# Mutating a minibinder against lumazine-binding protein

The target is lumazine-binding protein: MSDIQAIAAAIDGYFNLMYDVDDDRFREVFADACIVHGMRDGKHTVRSAAEFRDFIRSRPSPASMRSPRDEGIISIEQTAPDLAIAKVRVRNGQTGFIDHLVFHRIDGKWLVTTKAFHVAQVFPAGT

The starting minibinder is: MRIELEWTPETYRSYREMKEAAERAYASGSVSEEEREYLAKLIDDLEFVLKLLIRERRKQLARQQ

Folding the sequences together gives this model.
């Protein structure tokens, strides 16, 4: 089987991008048409892929800050040959997120076409 | 296909038992060639899922330290 392996590899690429913010790899992870929804401090934010790319480039990456790395896959569900949904946890600095990622297989590549996230925890200072 | 990757001994055992059952059916000689091909893919998938689950366990143990 290669679909679950390919989806898991795409998720690992997402984790690496969020930690390193290696801009050359952004389009290997996100489809150009991706929309990112977030809930933070009671406010709904919406970013296009281009806006999200600019946002993460504008801030020090977690890797550059030597932040603790803490991510994991909670579940993967493939419901069609070209559609999968993953629930993951990702740490950025002192904030822990739950991300819901919709992947489509586009031209043989699993790309994120929707991201919806929320803050799930805040880590204590010094951790 | 849906996989849950939060570690418990029960989750691990469940996937391992599914893989072993698929292996027995594959080896039985009582299935069609199409069924054998399906079982082979399922066995490979379950091997990969078990590896992912072990990886997630290691992350959980590291977080407890």
């Amino acid at each position: 089987m290669s679909d679950i392996q390919a989806i898991a590899a795409a998720i690992d690429g997402y984790f690496n991008l969020m930690y390193d913010v290696d801009d050359d790899r952004f389009r290997e992870v996100f489809a150009d048409a991706c929309i990112v929804h977030g809930m933070r401090d009671g406010k709904h934010t919406v970013r296009s892929a281009a806006e999200f790319r600019d946002f993460i480039r504008s801030r020090p990456s977690p890797a550059s800050m030597r932040s603790p790395r803490d991510e994991g896959i909670i579940s993967i569900e493939q419901t069609a040959p070209d559609l999968a949904i993953a629930k993951v946890r990702v740490r950025n600095g002192q904030t822990g997120f739950i991300d819901h990622l919709v992947f489509h297989r586009i031209d043989g590549k699993w790309l994120v076409t929707t991201k919806a996230f929320h803050v799930a925890q805040v880590f204590p200072a010094g951790t | 296909m849906r996989i849950e990757l939060e570690w418990t001994p029960e989750t691990y055992r469940s996937y391992r038992e599914m893989k072993e059952a698929a292996e027995r059916a594959y080896a039985s000689g009582s299935v069609s060639e199409e069924e054998r091909e399906y079982l082979a893919k399922l066995i490979d998938d379950l091997e990969f899922v078990l590896k992912l689950l072990i990886r997630e366990r290691r992350k959980q143990l590291a977080r407890q330290q």

All structures and binding effects described here are computed, and none has been measured.

## 1. M1F

What does phenylalanine do at the start of the binder's strand?

M1F makes the modelled interaction stronger and becomes the template. Methionine offers only a backbone hydrogen bond to target Q78. Phenylalanine keeps that bond and also packs against target I4, I76 and Q78, so the gain probably comes from covering a largely hydrophobic patch.

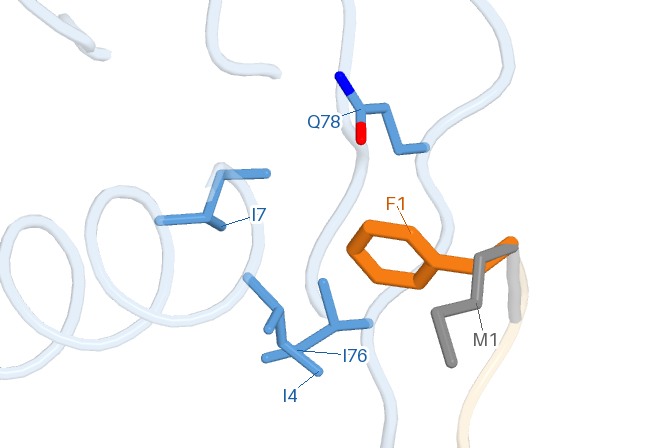
M1F is shown with target I4, I7, I76 and Q78, with the old side chain gray, the new one orange and target residues blue. Throughout, dashed lines are the polar contacts of just the one model drawn; the text follows the consensus of the predictions, so the two can differ.

## 2. I3V

How does a smaller branched side chain fare two residues along the strand?

With I3V, the predicted interaction strengthens, and the template now carries both M1F and I3V. Like isoleucine, valine rests against target I4 and I76 and pairs with the I76 backbone. It may fit more comfortably near binder F1, but the unchanged contacts do not explain the gain.

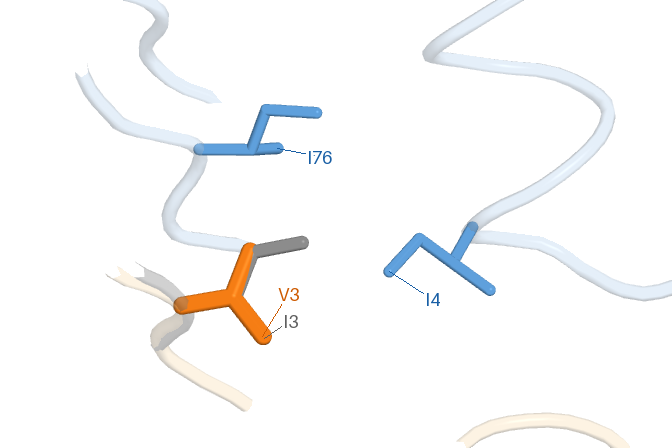
I3V appears beside target I4 and I76.

## 3. R2H

What happens when histidine replaces the strand's arginine?

R2H leaves the modelled interaction about the same, so the template keeps R2. Both side chains lie against target E77, which suggests that a full positive charge adds little here.

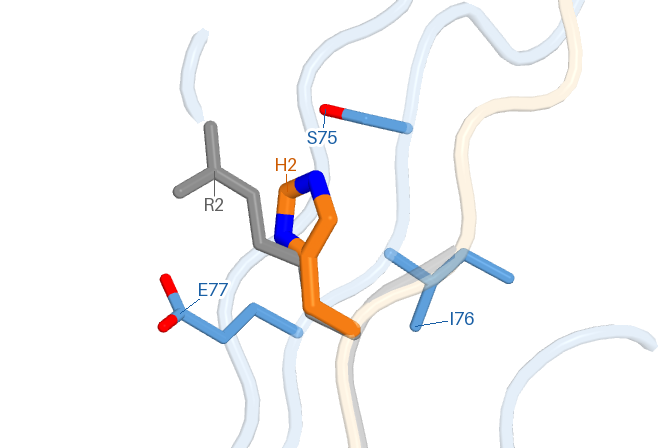
R2H is drawn with target S75, I76 and E77.

## 4. L52N

What follows from exchanging a leucine in the binder's second helix for asparagine?

The modelled interaction gets far weaker, and L52N is dropped. Leucine only grazes target A8, and asparagine makes no lasting contact. Elsewhere, binder V3 loses its packing on target I4, and binder R55 loses its salt bridge to target D12. Binder D45 gains a hydrogen bond to target Q5, while binder K59 nears the like-charged target R89. Leucine may therefore act as a hydrophobic support that holds other interface residues in place.

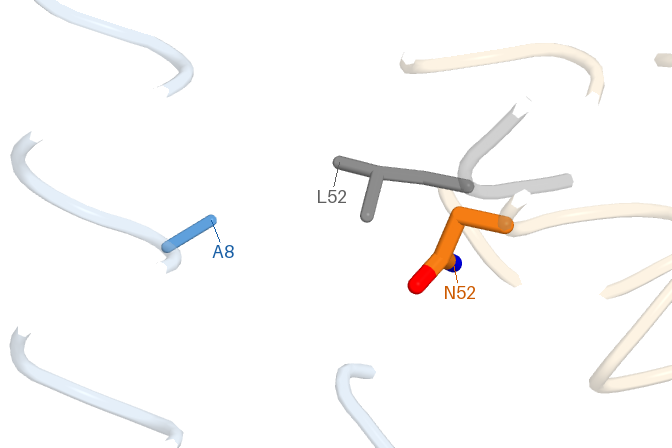
L52N is shown near target A8.

## 5. L5T

How does threonine compare with leucine in the loop just after the strand?

L5T greatly weakens the predicted interaction and is set aside. Leucine packs against target I73 and I76 and pairs with the I74 backbone. Threonine keeps that pairing and the I73 contact, and adds hydrogen bonds to the backbone of I73 and I74, but no longer reaches I76. The new bonds apparently cannot replace the lost hydrophobic packing.

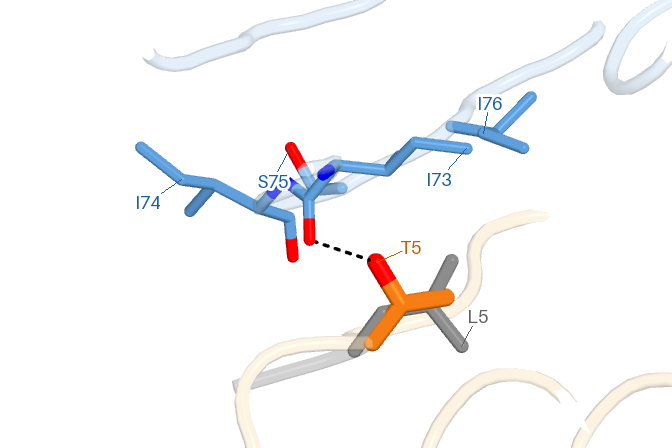
L5T appears with target I73, I74, S75 and I76.

## 6. E33R

Does reversing a charge early in the second helix matter?

Predicted binding is essentially unchanged by E33R, and the template stays as it is. Neither glutamate nor arginine holds a contact with the target, so the charge probably has little to act on.

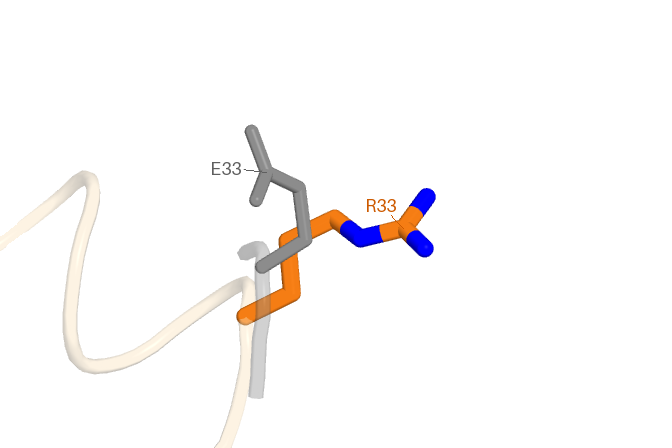
E33R is shown with no target residue near enough to draw.

## 7. D44N

What is the effect of neutralizing an aspartate farther along that helix?

D44N makes little difference to the modelled interaction and is not kept. Aspartate has no stable target partner, and asparagine merely brushes target Q5, which suggests a position on the fringe of the interface.

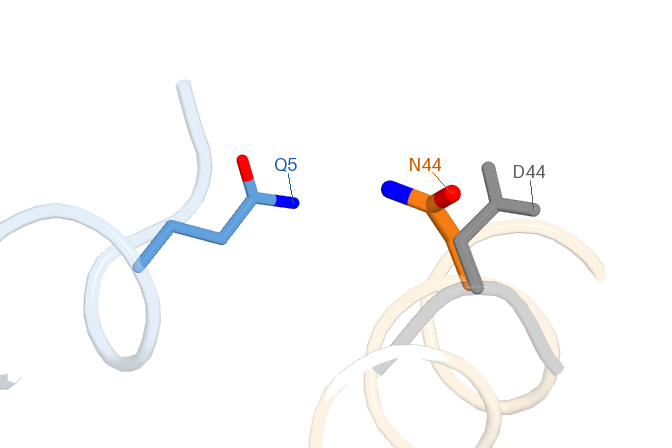
D44N is drawn beside target Q5.

## 8. E35R

How does the binder respond to arginine at position 35?

The modelled interaction holds about level with E35R, so the template retains E35. This second-helix position has no persistent contact with the target, whichever charge it carries.

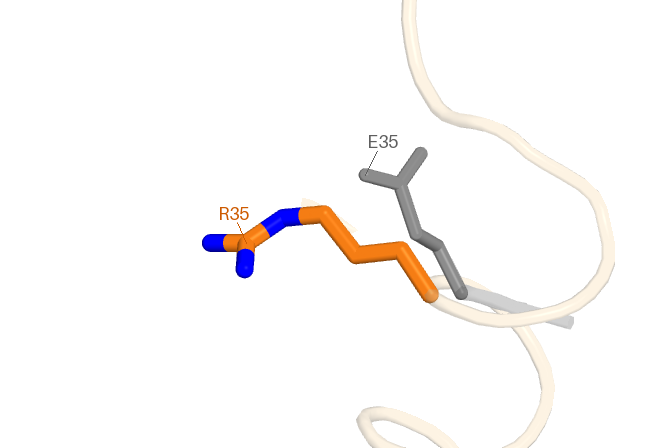
E35R appears without target residues, as none lies close enough.

## 9. R63H

What does histidine do near the end of the second helix?

R63H yields much the same predicted strength and is not adopted. Arginine forms a salt bridge with target D70 but sits near the positive target R89. Histidine instead packs against D70 and hydrogen bonds to it. Losing an attraction and a repulsion together may roughly balance out.

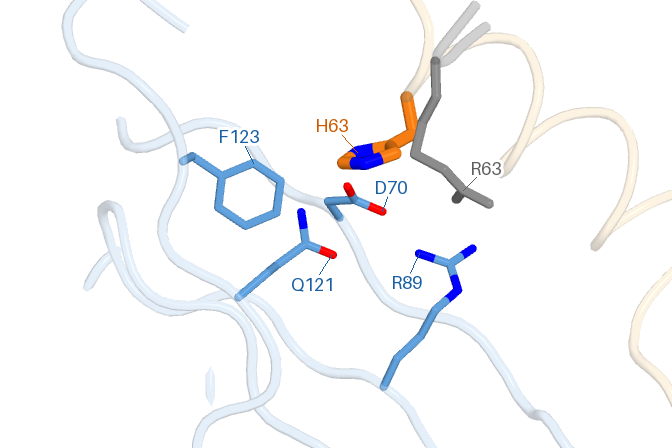
R63H is shown with target D70, R89, Q121 and F123.

## 10. F48N

What happens when a small amide replaces the ring in the middle of the second helix?

F48N weakens the modelled interaction, so F48 stays. Phenylalanine lies across I4, Q5 and A8 of the target's helix. Asparagine hydrogen bonds to target S2 and Q5 but packs only against Q5. Among other shifts, binder E6 replaces binder E56 as the salt-bridge partner of target R89, and binder K59 loses its bond to the target E71 backbone. The likeliest cost is the ring's lost contact with the nonpolar I4 and A8.

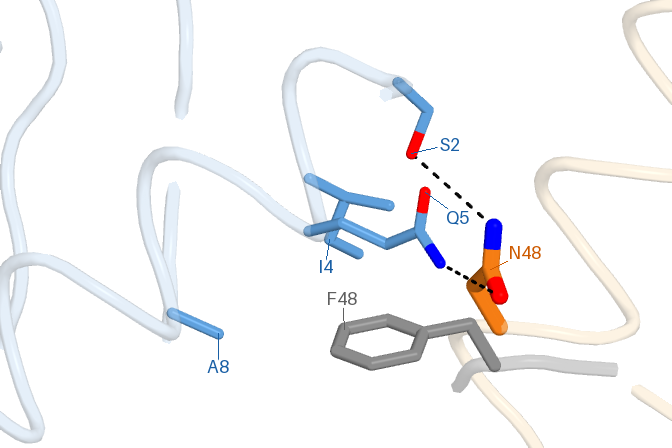
F48N appears with target S2, I4, Q5 and A8.

## 11. F48H

How does histidine's ring fare at the same position?

The predicted interaction is weaker with F48H too, and the template is unchanged. Histidine packs and hydrogen bonds with target Q5 but gives up phenylalanine's contacts with target I4 and A8. Binder L52 picks up both, while binder D45 loses its hold on target S2 and I4. Together, the two rounds at this position suggest that a broad nonpolar face is worth more than added hydrogen bonds.

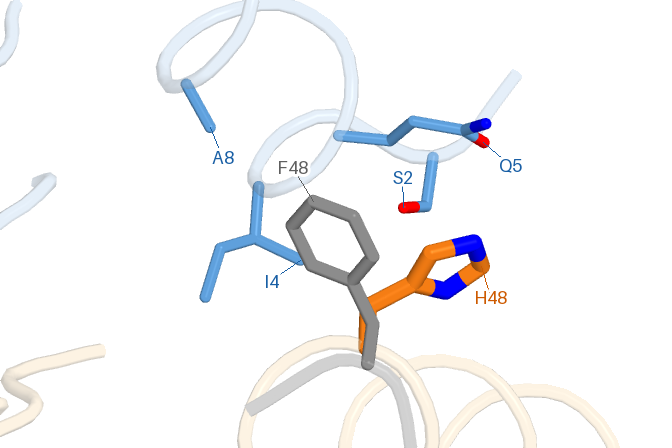
F48H is drawn with target S2, I4, Q5 and A8.

## 12. R2K

Does it matter whether arginine or lysine supplies the strand's positive charge?

R2K has no clear effect on the modelled interaction and is not carried forward. Lysine leans on target E77, as arginine and histidine do, so this contact seems to tolerate different shapes.

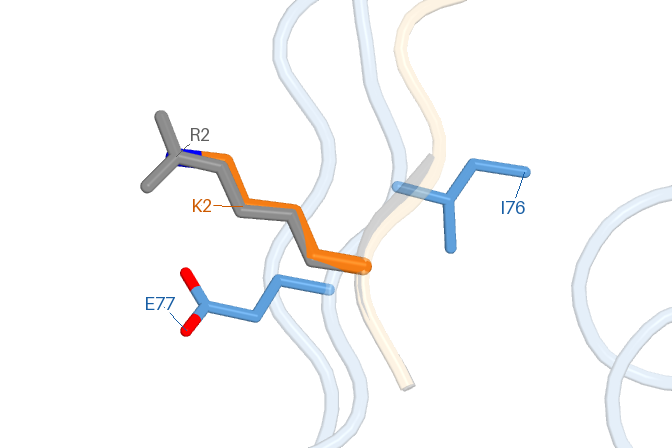
R2K is shown beside target I76 and E77.

## 13. K59R

What comes of swapping lysine for arginine late in the second helix?

Predicted binding stays about where it is with K59R, and the template keeps K59. Lysine hydrogen bonds to the backbone of target E71, whereas arginine forms a salt bridge with target D70 and approaches the like-charged target R89. That residue trades its salt bridge with binder E56 for one with binder E6, while binder R63 moves away from it and bonds to target Q121. The polar network appears to rearrange without net benefit.

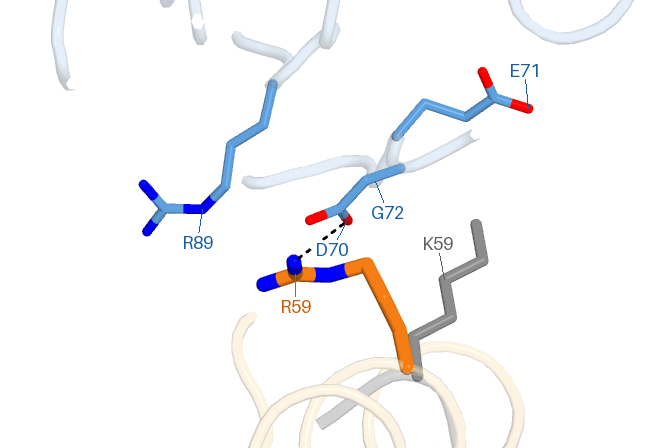
K59R appears with target D70, E71, G72 and R89.

## 14. F1Y

What does adding a hydroxyl to the ring at position 1 do?

The modelled interaction gets weaker, and F1Y is discarded. Tyrosine keeps phenylalanine's contacts with target I4 and Q78 and adds a hydrogen bond to Q78, but loses target I76. Binder V3 also loses target I4, and binder R2 nears the positive target K87. Accommodating the hydroxyl may pull the ring out of its hydrophobic seat.

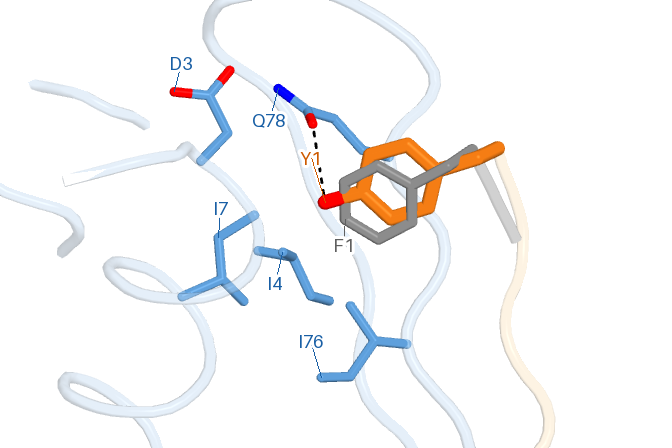
F1Y is drawn with target D3, I4, I7, I76 and Q78.

## 15. E4L

How does leucine compare with the glutamate in the binder's strand?

E4L gives a weaker predicted interaction, so E4 remains. Either residue only skims target I74 and S75, and the contacts leave the result unexplained.

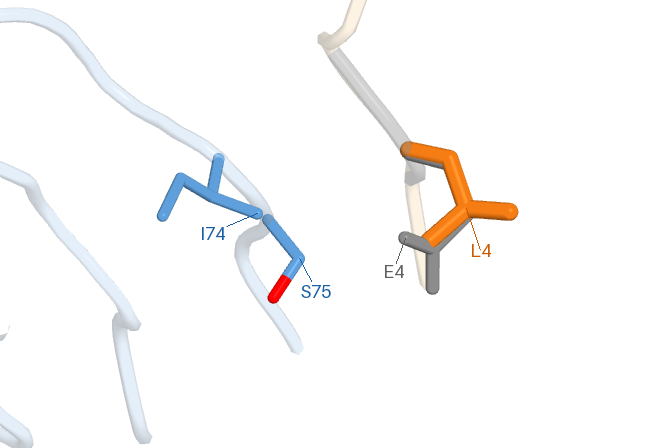
E4L is shown near target I74 and S75.

## 16. L5E

What happens when the loop leucine after the strand becomes glutamate?

With L5E the modelled interaction becomes much weaker, and the template keeps L5. Leucine's packing on target I73 and I76 and its backbone bond to target I74 disappear, leaving glutamate in glancing contact with I74 and S75. The loss spreads along the strand: binder F1 stops packing on target I76 and Q78, and binder V3 on target I4. As with threonine, a polar group seems poorly suited to this hydrophobic spot, and burying a charge is especially costly.

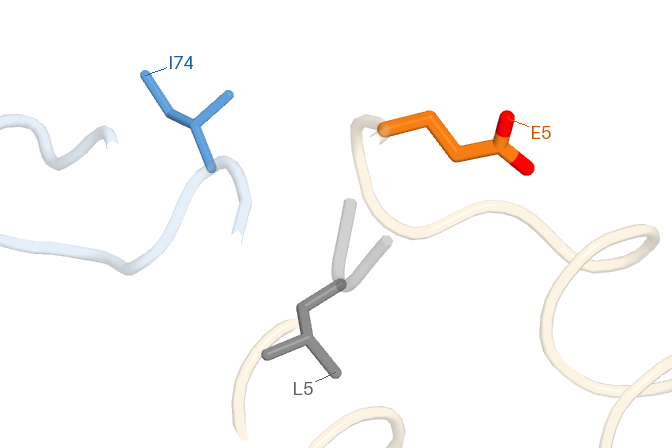
L5E appears with target I74, with the old binder overlaid on the new pose.

## The resulting design

The best design carries M1F and I3V. Its interface is confidently predicted, and its modelled interaction is stronger than that of the starting binder.

Its sequence is: FRVELEWTPETYRSYREMKEAAERAYASGSVSEEEREYLAKLIDDLEFVLKLLIRERRKQLARQQ

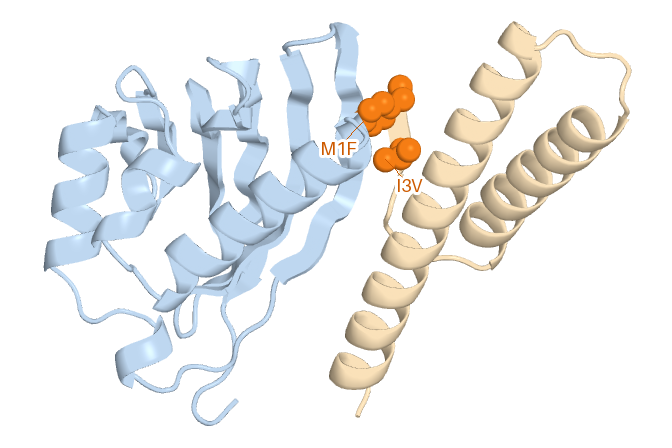
The whole final complex is shown with the target pale blue, the binder pale orange and the side chains that differ from the start as orange spheres.

## What this target wants from a binder

The predictions favor a binder whose first residues pair with the backbone of target I74, I76 and Q78 while nonpolar side chains cover target I4, I73 and I76. Of the residues tried, that means phenylalanine at binder position 1, valine at 3 and leucine at 5. On the binder's second helix, they favor F48 against target I4, Q5 and A8, and L52 as a likely hydrophobic support.

Polar contacts surround this core, including salt bridges from binder R55 to target D12 and from binder E56 to target R89, though neither is tested directly. Binder positions 2, 59 and 63 tolerate the replacements tried, and charge changes at 33, 35 and 44 bring no predicted gain.

The main thing to avoid is a polar substitution at binder position 1, 5, 48 or 52, which weakens the modelled interaction even when it adds hydrogen bonds. Extra hydrophobic bulk is no general remedy, however, since the predictions prefer valine to isoleucine at position 3 and glutamate to leucine at position 4.